Nanobody variants against Halorussus alkylmercury lyase

The target was alkylmercury lyase from Halorussus, possibly one domain of it: MSEPDSANVESSGEPSDVESNETESSDRPNTTGRNDAAPVEERRLRPEVAENLRTLFGTDDRPETFGGWLDTLAETFGDDWPPAVPELCHDEDGRHRAETDDETYRFVCVLDAVLLPFLVDESVEVRSAGPETGETVTSVVSQAGIETDPEDAVLSFGVASVEPGTEVTARLTYETMCPYIHAFPDRDAYEQWDERTDAPTTAMPLSDGFALARAMARV

The starting nanobody, numbered sequentially rather than by an antibody scheme, was: EVQLLESGGGLVQPGGSLRLSCAASGFTIDDDSMSWVRQAPGKGPEWVSGIVSWYFYIYYADSVKGRFTISRDNSKNTLYLQMNSLRAEDTAVYYCAKDKEGYFRLKIEYRGQGTLVTVSS

A model of the two together, with the target as the first chain:
Amino acid sequence: MSEPDSANVESSGEPSDVESNETESSDRPNTTGRNDAAPVEERRLRPEVAENLRTLFGTDDRPETFGGWLDTLAETFGDDWPPAVPELCHDEDGRHRAETDDETYRFVCVLDAVLLPFLVDESVEVRSAGPETGETVTSVVSQAGIETDPEDAVLSFGVASVEPGTEVTARLTYETMCPYIHAFPDRDAYEQWDERTDAPTTAMPLSDGFALARAMARV
Amino acid sequence: EVQLLESGGGLVQPGGSLRLSCAASGFTIDDDSMSWVRQAPGKGPEWVSGIVSWYFYIYYADSVKGRFTISRDNSKNTLYLQMNSLRAEDTAVYYCAKDKEGYFRLKIEYRGQGTLVTVSS
Repeated sequence: MSEPDSANVESSGEPSDVESNETESSDRPNTTGRNDAAPVEERRLRPEVAENLRTLFGTDDRPETFGGWLDTLAETFGDDWPPAVPELCHDEDGRHRAETDDETYRFVCVLDAVLLPFLVDESVEVRSAGPETGETVTSVVSQAGIETDPEDAVLSFGVASVEPGTEVTARLTYETMCPYIHAFPDRDAYEQWDERTDAPTTAMPLSDGFALARAMARV
Repeated sequence: EVQLLESGGGLVQPGGSLRLSCAASGFTIDDDSMSWVRQAPGKGPEWVSGIVSWYFYIYYADSVKGRFTISRDNSKNTLYLQMNSLRAEDTAVYYCAKDKEGYFRLKIEYRGQGTLVTVSS
């Protein structure tokens, strides 16, 4: 999904991040999580998503970037971050099946599935059923990288609003974010789902979702 | 007042079985995350098994998978750990724990005084 502000004279909105992601979609394997090409921490949050993150975490200022939000995670949860595997968003009806050599997991959100290799230090096969059509996105994820099928798969990132002053907890974080974090086979599938969704969302290539999960694991 | 009372420990030979019980009072056991944590002599605590309440997820440490089974009886407000095929390395004091809700790392809010399991020939 391109920026809705593309019609403006936007000198700072460099398309290089988009081109880096598109270049990544060719035959090359995803081996490193794209540190050199597309630092996810610099990716800007949509204002509506950023405002809901501010309210959820109870901060004075909106996080302007994913890096700002990662800093907020670290400040809010401290030594309690990253989650232990039992603290992930498990659900037997979850759309995102993650499989290691020994275990099968199901999660509400795809980001926990992509995070899992950083918690168990194993390669993980992820099968995600999209919320709009049920079409499957498949990923093989390790700490070294991600391979996705289709290559142009998209991750949604969204946050429901909460009442100001509500105390943030891991439970509240999952309840307000996980229902809006899914994988889609393409941008069109994401946009169809987004039109019906009752929270602000944005999209990124699923490979950028891997970079985000890696950064979350290192907070 | 929250109280957790473990029982069922004892001396057993390798390959044997024991069933640990944890009677809970002061809260309803099915509303909260519960775990079994063990501490062997001279070692730090180890999570053995637990039930995470918000997703009803049951987990086991790799060292006990296939041998131990966690369960609960809500009518008796009691948590159980069935331990089969016991090994010498299972020797420890076993604690029933009420885990602190809403934290991303497993954290004990309350625990009992523990019950000793000794596995020895």

However plausible, the structures and binding effects described here were computed, not measured.

The first step was p.Phe104Tyr in the binder's CDR3. The starting design had no reliable placement on the target, so Phe104 had no assignable partners. Predicted affinity was essentially unchanged, and the start remained the incumbent. The variant's placement was also uncertain, but an added hydroxyl on the ring seemed to be tolerated.

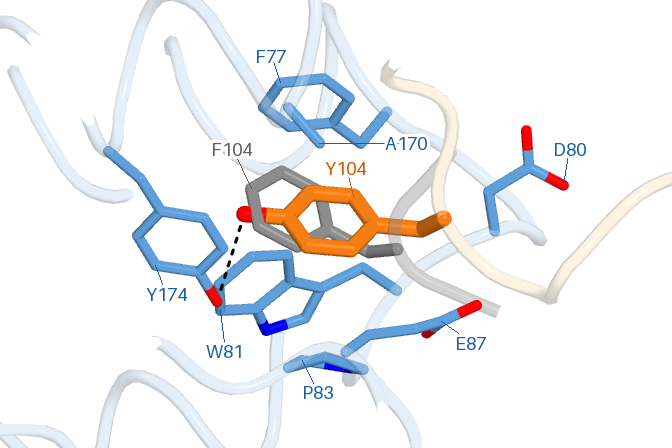
Binder p.Phe104Tyr, with the old side chain in gray, the new one in orange, and target residues including Phe77, Trp81 and Pro83 in blue. Only one of the repeated predictions is pictured each time, with dashes for its possible hydrogen bonds; the discussion ignores those that don't recur across predictions.

Next, p.Phe104Glu exchanged the same ring for a carboxylate. Computed binding went down. No dependable pose emerged, leaving open whether the new charge or the missing ring mattered more.

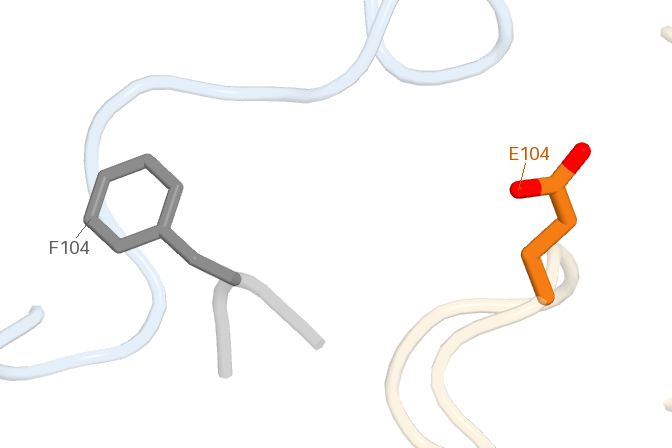
Binder p.Phe104Glu, with the old binder laid onto the new pose and no target residue close enough to draw.

With p.Phe104Arg, the position took a positive charge. This variant was inferior to the incumbent by the score. Its contacts could not be trusted, but losses with both charges suggested a preference for an uncharged, hydrophobic side chain.

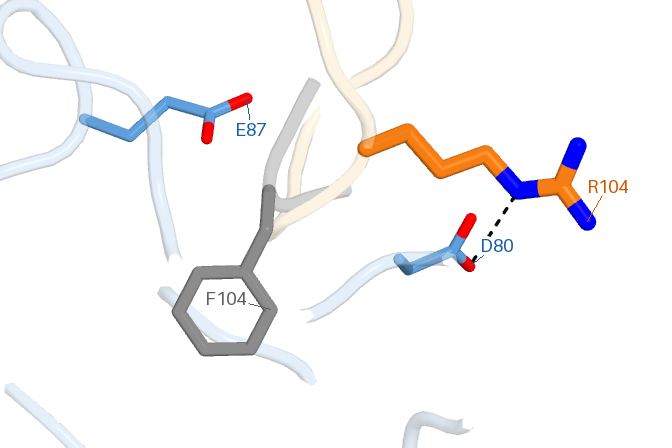
Binder p.Phe104Arg with target Asp80 and Glu87, the old binder superimposed on the new pose.

The replacement p.Gly102Glu added an acidic side chain at a CDR3 glycine whose surroundings were undefined. Computed binding stayed about level, and the glycine was retained. The complex remained too uncertain to say what the glutamate faced.

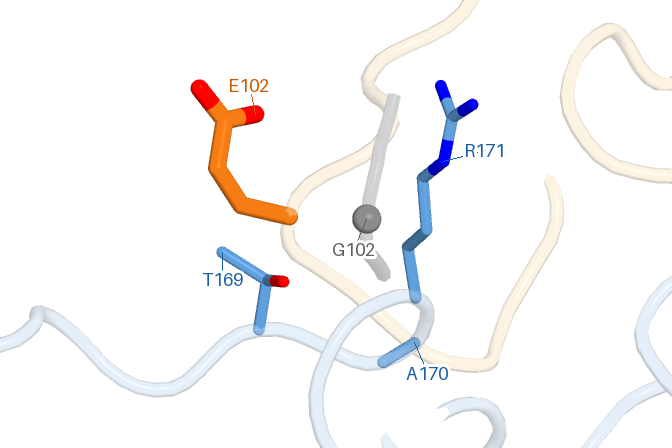
Binder p.Gly102Glu with target Thr169, Ala170 and Arg171.

In CDR2, p.Tyr59Leu substituted a branched aliphatic group for a tyrosine with no established contacts. The result was a predicted loss. There was no reliable pose to explain it, although hydrophobicity alone seemed not to stand in for the tyrosine.

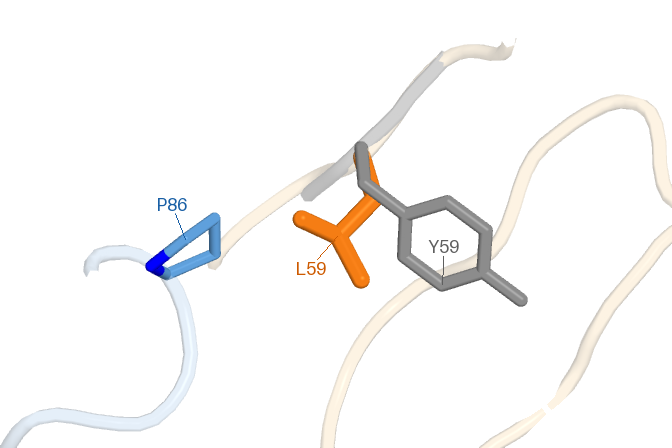
Binder p.Tyr59Leu with target Pro86, the old binder overlaid on the new pose.

In the same loop, p.Tyr57Arg put a long, flexible cation in place of another tyrosine whose partners were unknown. Predicted affinity decreased. The binder again lacked a settled position, so no particular interaction could be blamed.

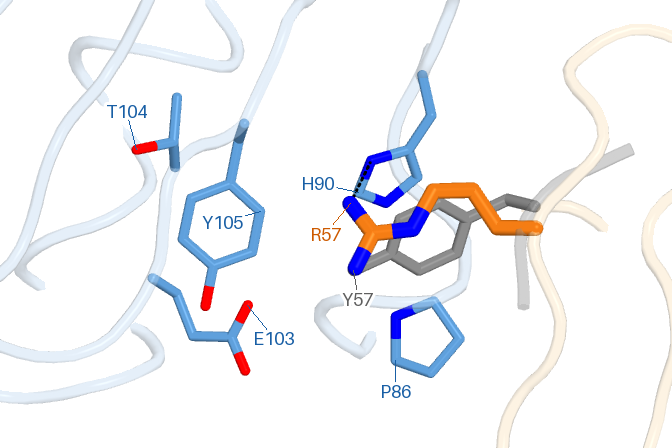
Binder p.Tyr57Arg with target Pro86, His90, Glu103 and Tyr105.

The following step, p.Tyr57Ser, kept a hydroxyl at that position but removed the ring. Computed binding went down relative to the incumbent. The pose was still doubtful, but the result suggested that a small polar group could not supply what tyrosine did.

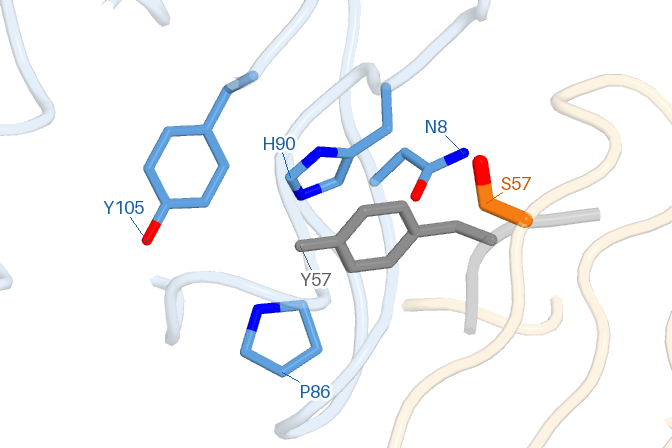
Binder p.Tyr57Ser with target Pro86, His90 and Tyr105.

A short acid then took the tyrosine's place in p.Tyr57Asp. It brought a predicted loss, without a credible set of contacts. Since arginine had also lost ground, the sign of the charge was unlikely to be the whole explanation.

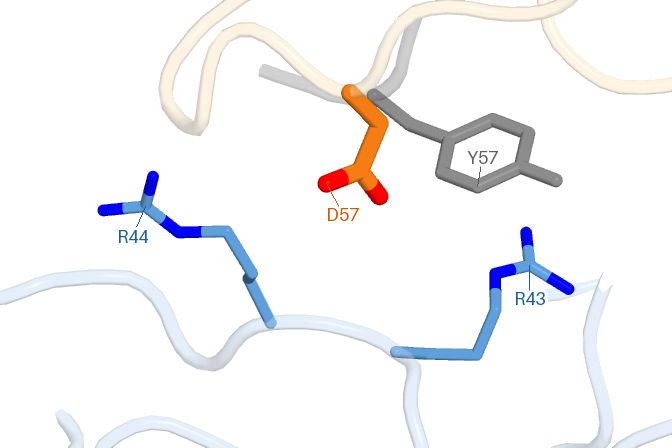
Binder p.Tyr57Asp with target Arg43 and Arg44, the old binder laid onto the new pose.

With p.Tyr57Val, the same position received a compact hydrophobic side chain. The variant was inferior by the score, leaving the start as the incumbent. It could not be placed reliably either. Basic, polar, acidic and aliphatic replacements had all fallen short, which pointed to a need for the broad aromatic surface of binder Tyr57.

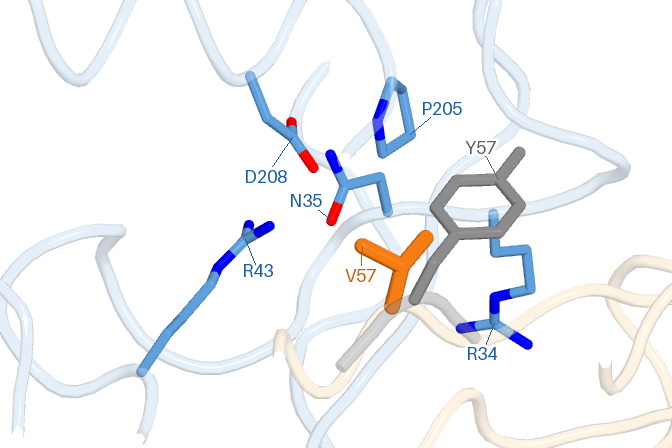
Binder p.Tyr57Val with target Arg34, Arg43, Pro205 and Asp208, the old binder superimposed on the new pose.

Back in CDR3, p.Tyr103Arg replaced a tyrosine that likewise had no defined partners. Predicted affinity increased, and this variant became the incumbent. There was now a pose worth interpreting: binder Arg103 lay against target Asp80, formed a salt bridge with it, and hydrogen-bonded to the backbone of target Thr76. Tyrosine could not have offered that charge pairing, which probably helped locate CDR3 beside the acidic loop.

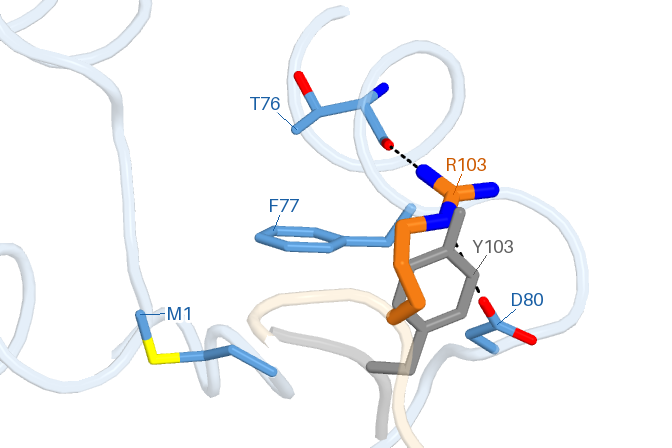
Binder p.Tyr103Arg with target Thr76, Phe77 and Asp80, the old binder overlaid on the new pose.

On this background, p.Tyr57Arg came up again. In the incumbent, binder Tyr57 rested against target Pro86 and His90. The predicted loss was large, and the tyrosine stayed. With arginine there, the binder no longer had a dependable pose. Aromatic rings stack well on proline and histidine, so Tyr57 plausibly anchored CDR2, a reading consistent with all the earlier replacements at this position.

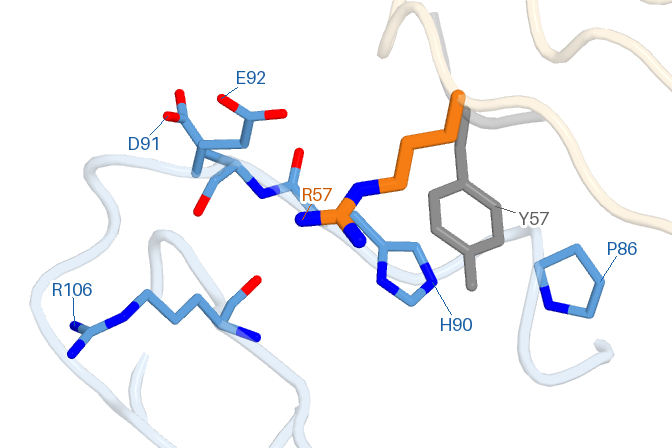
Binder p.Tyr57Arg with target Pro86, His90, Asp91 and Glu92, the variant laid onto the earlier design's pose.

The next replacement was p.Tyr55Thr in CDR2, where the tyrosine contacted target Cys89, His90, Val108 and Tyr174. Computed binding went up sharply, and Thr55 joined Arg103 in the incumbent. The threonine kept target Cys89 and His90 but gave up the others, while binder Arg103 lost its hydrogen bond to the backbone of target Thr76. These contacts did not explain the gain. Perhaps the tyrosine had been too bulky for this spot, and a smaller residue let the loop sit more comfortably.

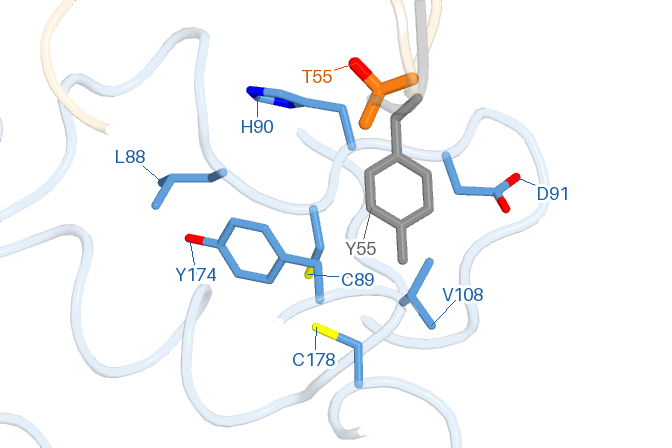
Binder p.Tyr55Thr with target Cys89, His90, Val108 and Tyr174.

Then p.Gly102Glu was repeated, now at a glycine that shared a backbone-to-backbone hydrogen bond with target Ala170. There was a predicted gain, and the replacement was carried forward. Glu102 only grazed target Asp80, a like charge, which hardly accounted for the result. In the new incumbent, the backbone of binder Arg103 paired with target Ala170, so replacing the flexible glycine may have favored a different seating of CDR3. The same replacement had been neutral in the starting design, suggesting that its benefit depended on an interface already being in place.

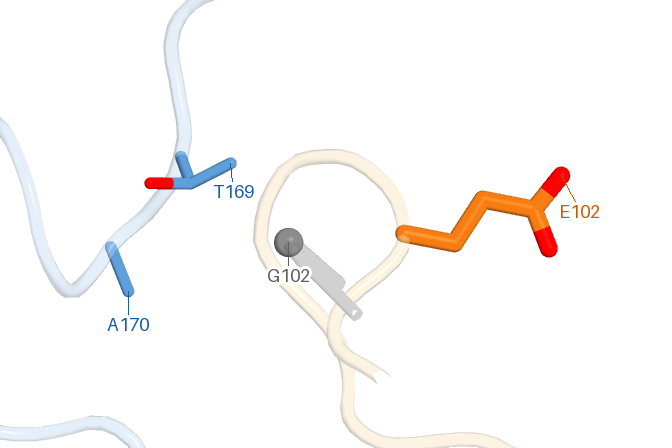
Binder p.Gly102Glu with target Thr169 and Ala170.

The replacement p.Phe104Trp enlarged a binder ring that was now nestled among target Phe57, Phe77, Asp80, Trp81, Pro83, Val168, Thr169 and Ala170. Predicted affinity decreased, so phenylalanine was kept. Tryptophan preserved most of these neighbors, losing target Asp80 and reaching Thr173. The largely hydrophobic pocket could apparently admit the indole, but its shape probably suited a six-membered ring better, in keeping with the earlier tolerance of tyrosine.

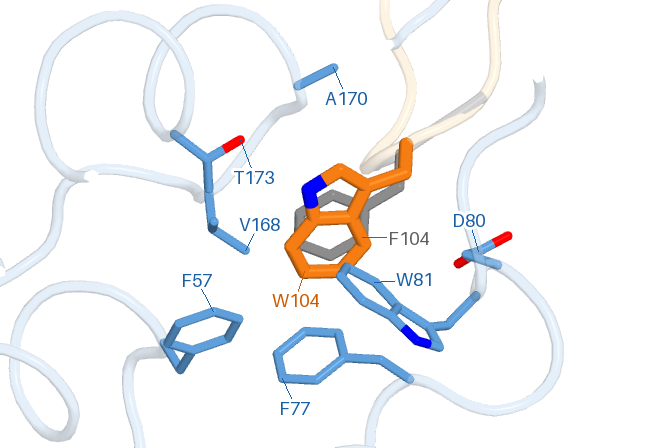
Binder p.Phe104Trp with target Phe57, Phe77, Trp81 and Thr173.

In p.Arg103Phe, an aromatic ring replaced the arginine that leaned on target Phe77 and Asp80 and made the backbone hydrogen bond to Ala170. The variant was inferior by the score and was set aside. Its pose shifted, Phe103 touched only target Asp80, and binder Arg105 lost its hydrogen bond to the backbone of target Pro82. Both tyrosine and phenylalanine had now ranked below arginine, suggesting that a flexible, positive side chain suited this acidic edge of the pocket.

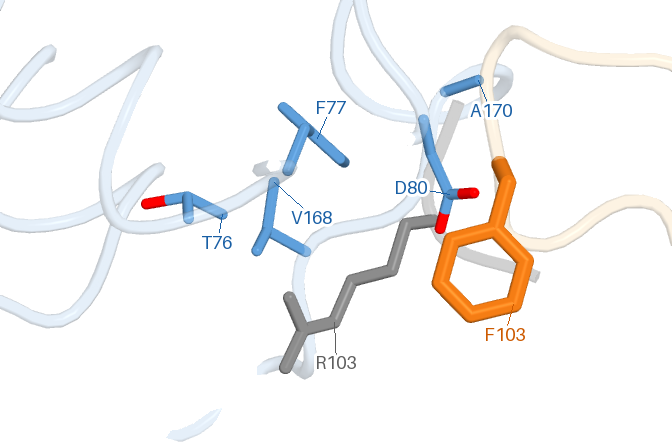
Binder p.Arg103Phe with target Phe77, Asp80 and Ala170.

With p.Phe104His, a smaller, more polar ring replaced the phenylalanine in the pocket around target Phe57, Phe77 and Trp81. Computed binding went down steeply, and the incumbent stood. Histidine still met target Phe77, Trp81, Pro83 and Ala170, but no longer reached Phe57, Asp80, Val168 or Thr169. A new contact between binder Arg105 and target Glu87 did not compensate. The likely costs were an underfilled pocket and polar nitrogens buried among nonpolar groups.

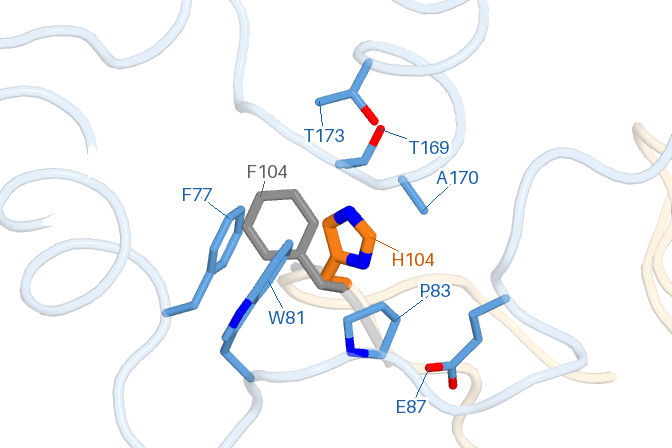
Binder p.Phe104His with target Phe77, Trp81, Pro83 and Ala170.

The best design overall combined p.Tyr55Thr, p.Gly102Glu and p.Tyr103Arg. It was far superior to the start by the score, and its interface was modelled with confidence.

Its sequence was: EVQLLESGGGLVQPGGSLRLSCAASGFTIDDDSMSWVRQAPGKGPEWVSGIVSWTFYIYYADSVKGRFTISRDNSKNTLYLQMNSLRAEDTAVYYCAKDKEERFRLKIEYRGQGTLVTVSS

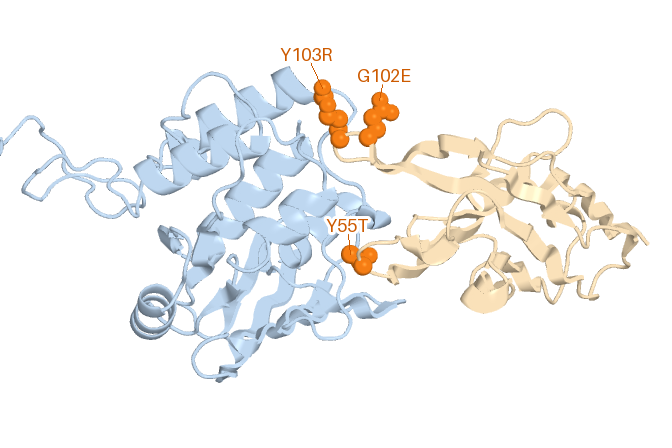
The whole final complex, with the target in pale blue, the binder in pale orange, and side chains that differ from the start as orange spheres.

Against this target, the predictions favored a CDR3 with a hydrophobic center and polar flanks. Binder Phe104 filled the pocket lined by target Phe57, Phe77, Trp81, Pro83 and Val168. Binder Arg103, Arg105 and Lys107 gathered around target Asp80, with the lysine providing the salt bridge in the final model. Binder Glu101 hydrogen-bonded to target Thr169 and the backbone of Ala170 and Arg171, while the backbone of binder Leu106 bonded to target Glu87.

CDR2 supplied mostly packing. Binder Val52, Tyr57 and Tyr59 covered the helical Pro86 of the target, and Tyr57 also reached target Val85, His90 and Tyr105. Binder Trp54 lay against target Arg171 and Tyr174, and binder Thr55 ended up against target His90 and Tyr174. From the framework, Lys65 made a salt bridge to target Glu103. For positions that were never varied, these roles rested on the modelled structure alone.

Among the binder positions tested, the predictions favored phenylalanine at 104, tyrosines at 57 and 59, arginine at 103, the smaller threonine at 55 and, with those in place, glutamate over glycine at 102. They disfavored a charge, a larger ring or especially histidine at 104, an aromatic residue at 103, a bulky tyrosine at 55, and removal of either tyrosine ring that lay on target Pro86.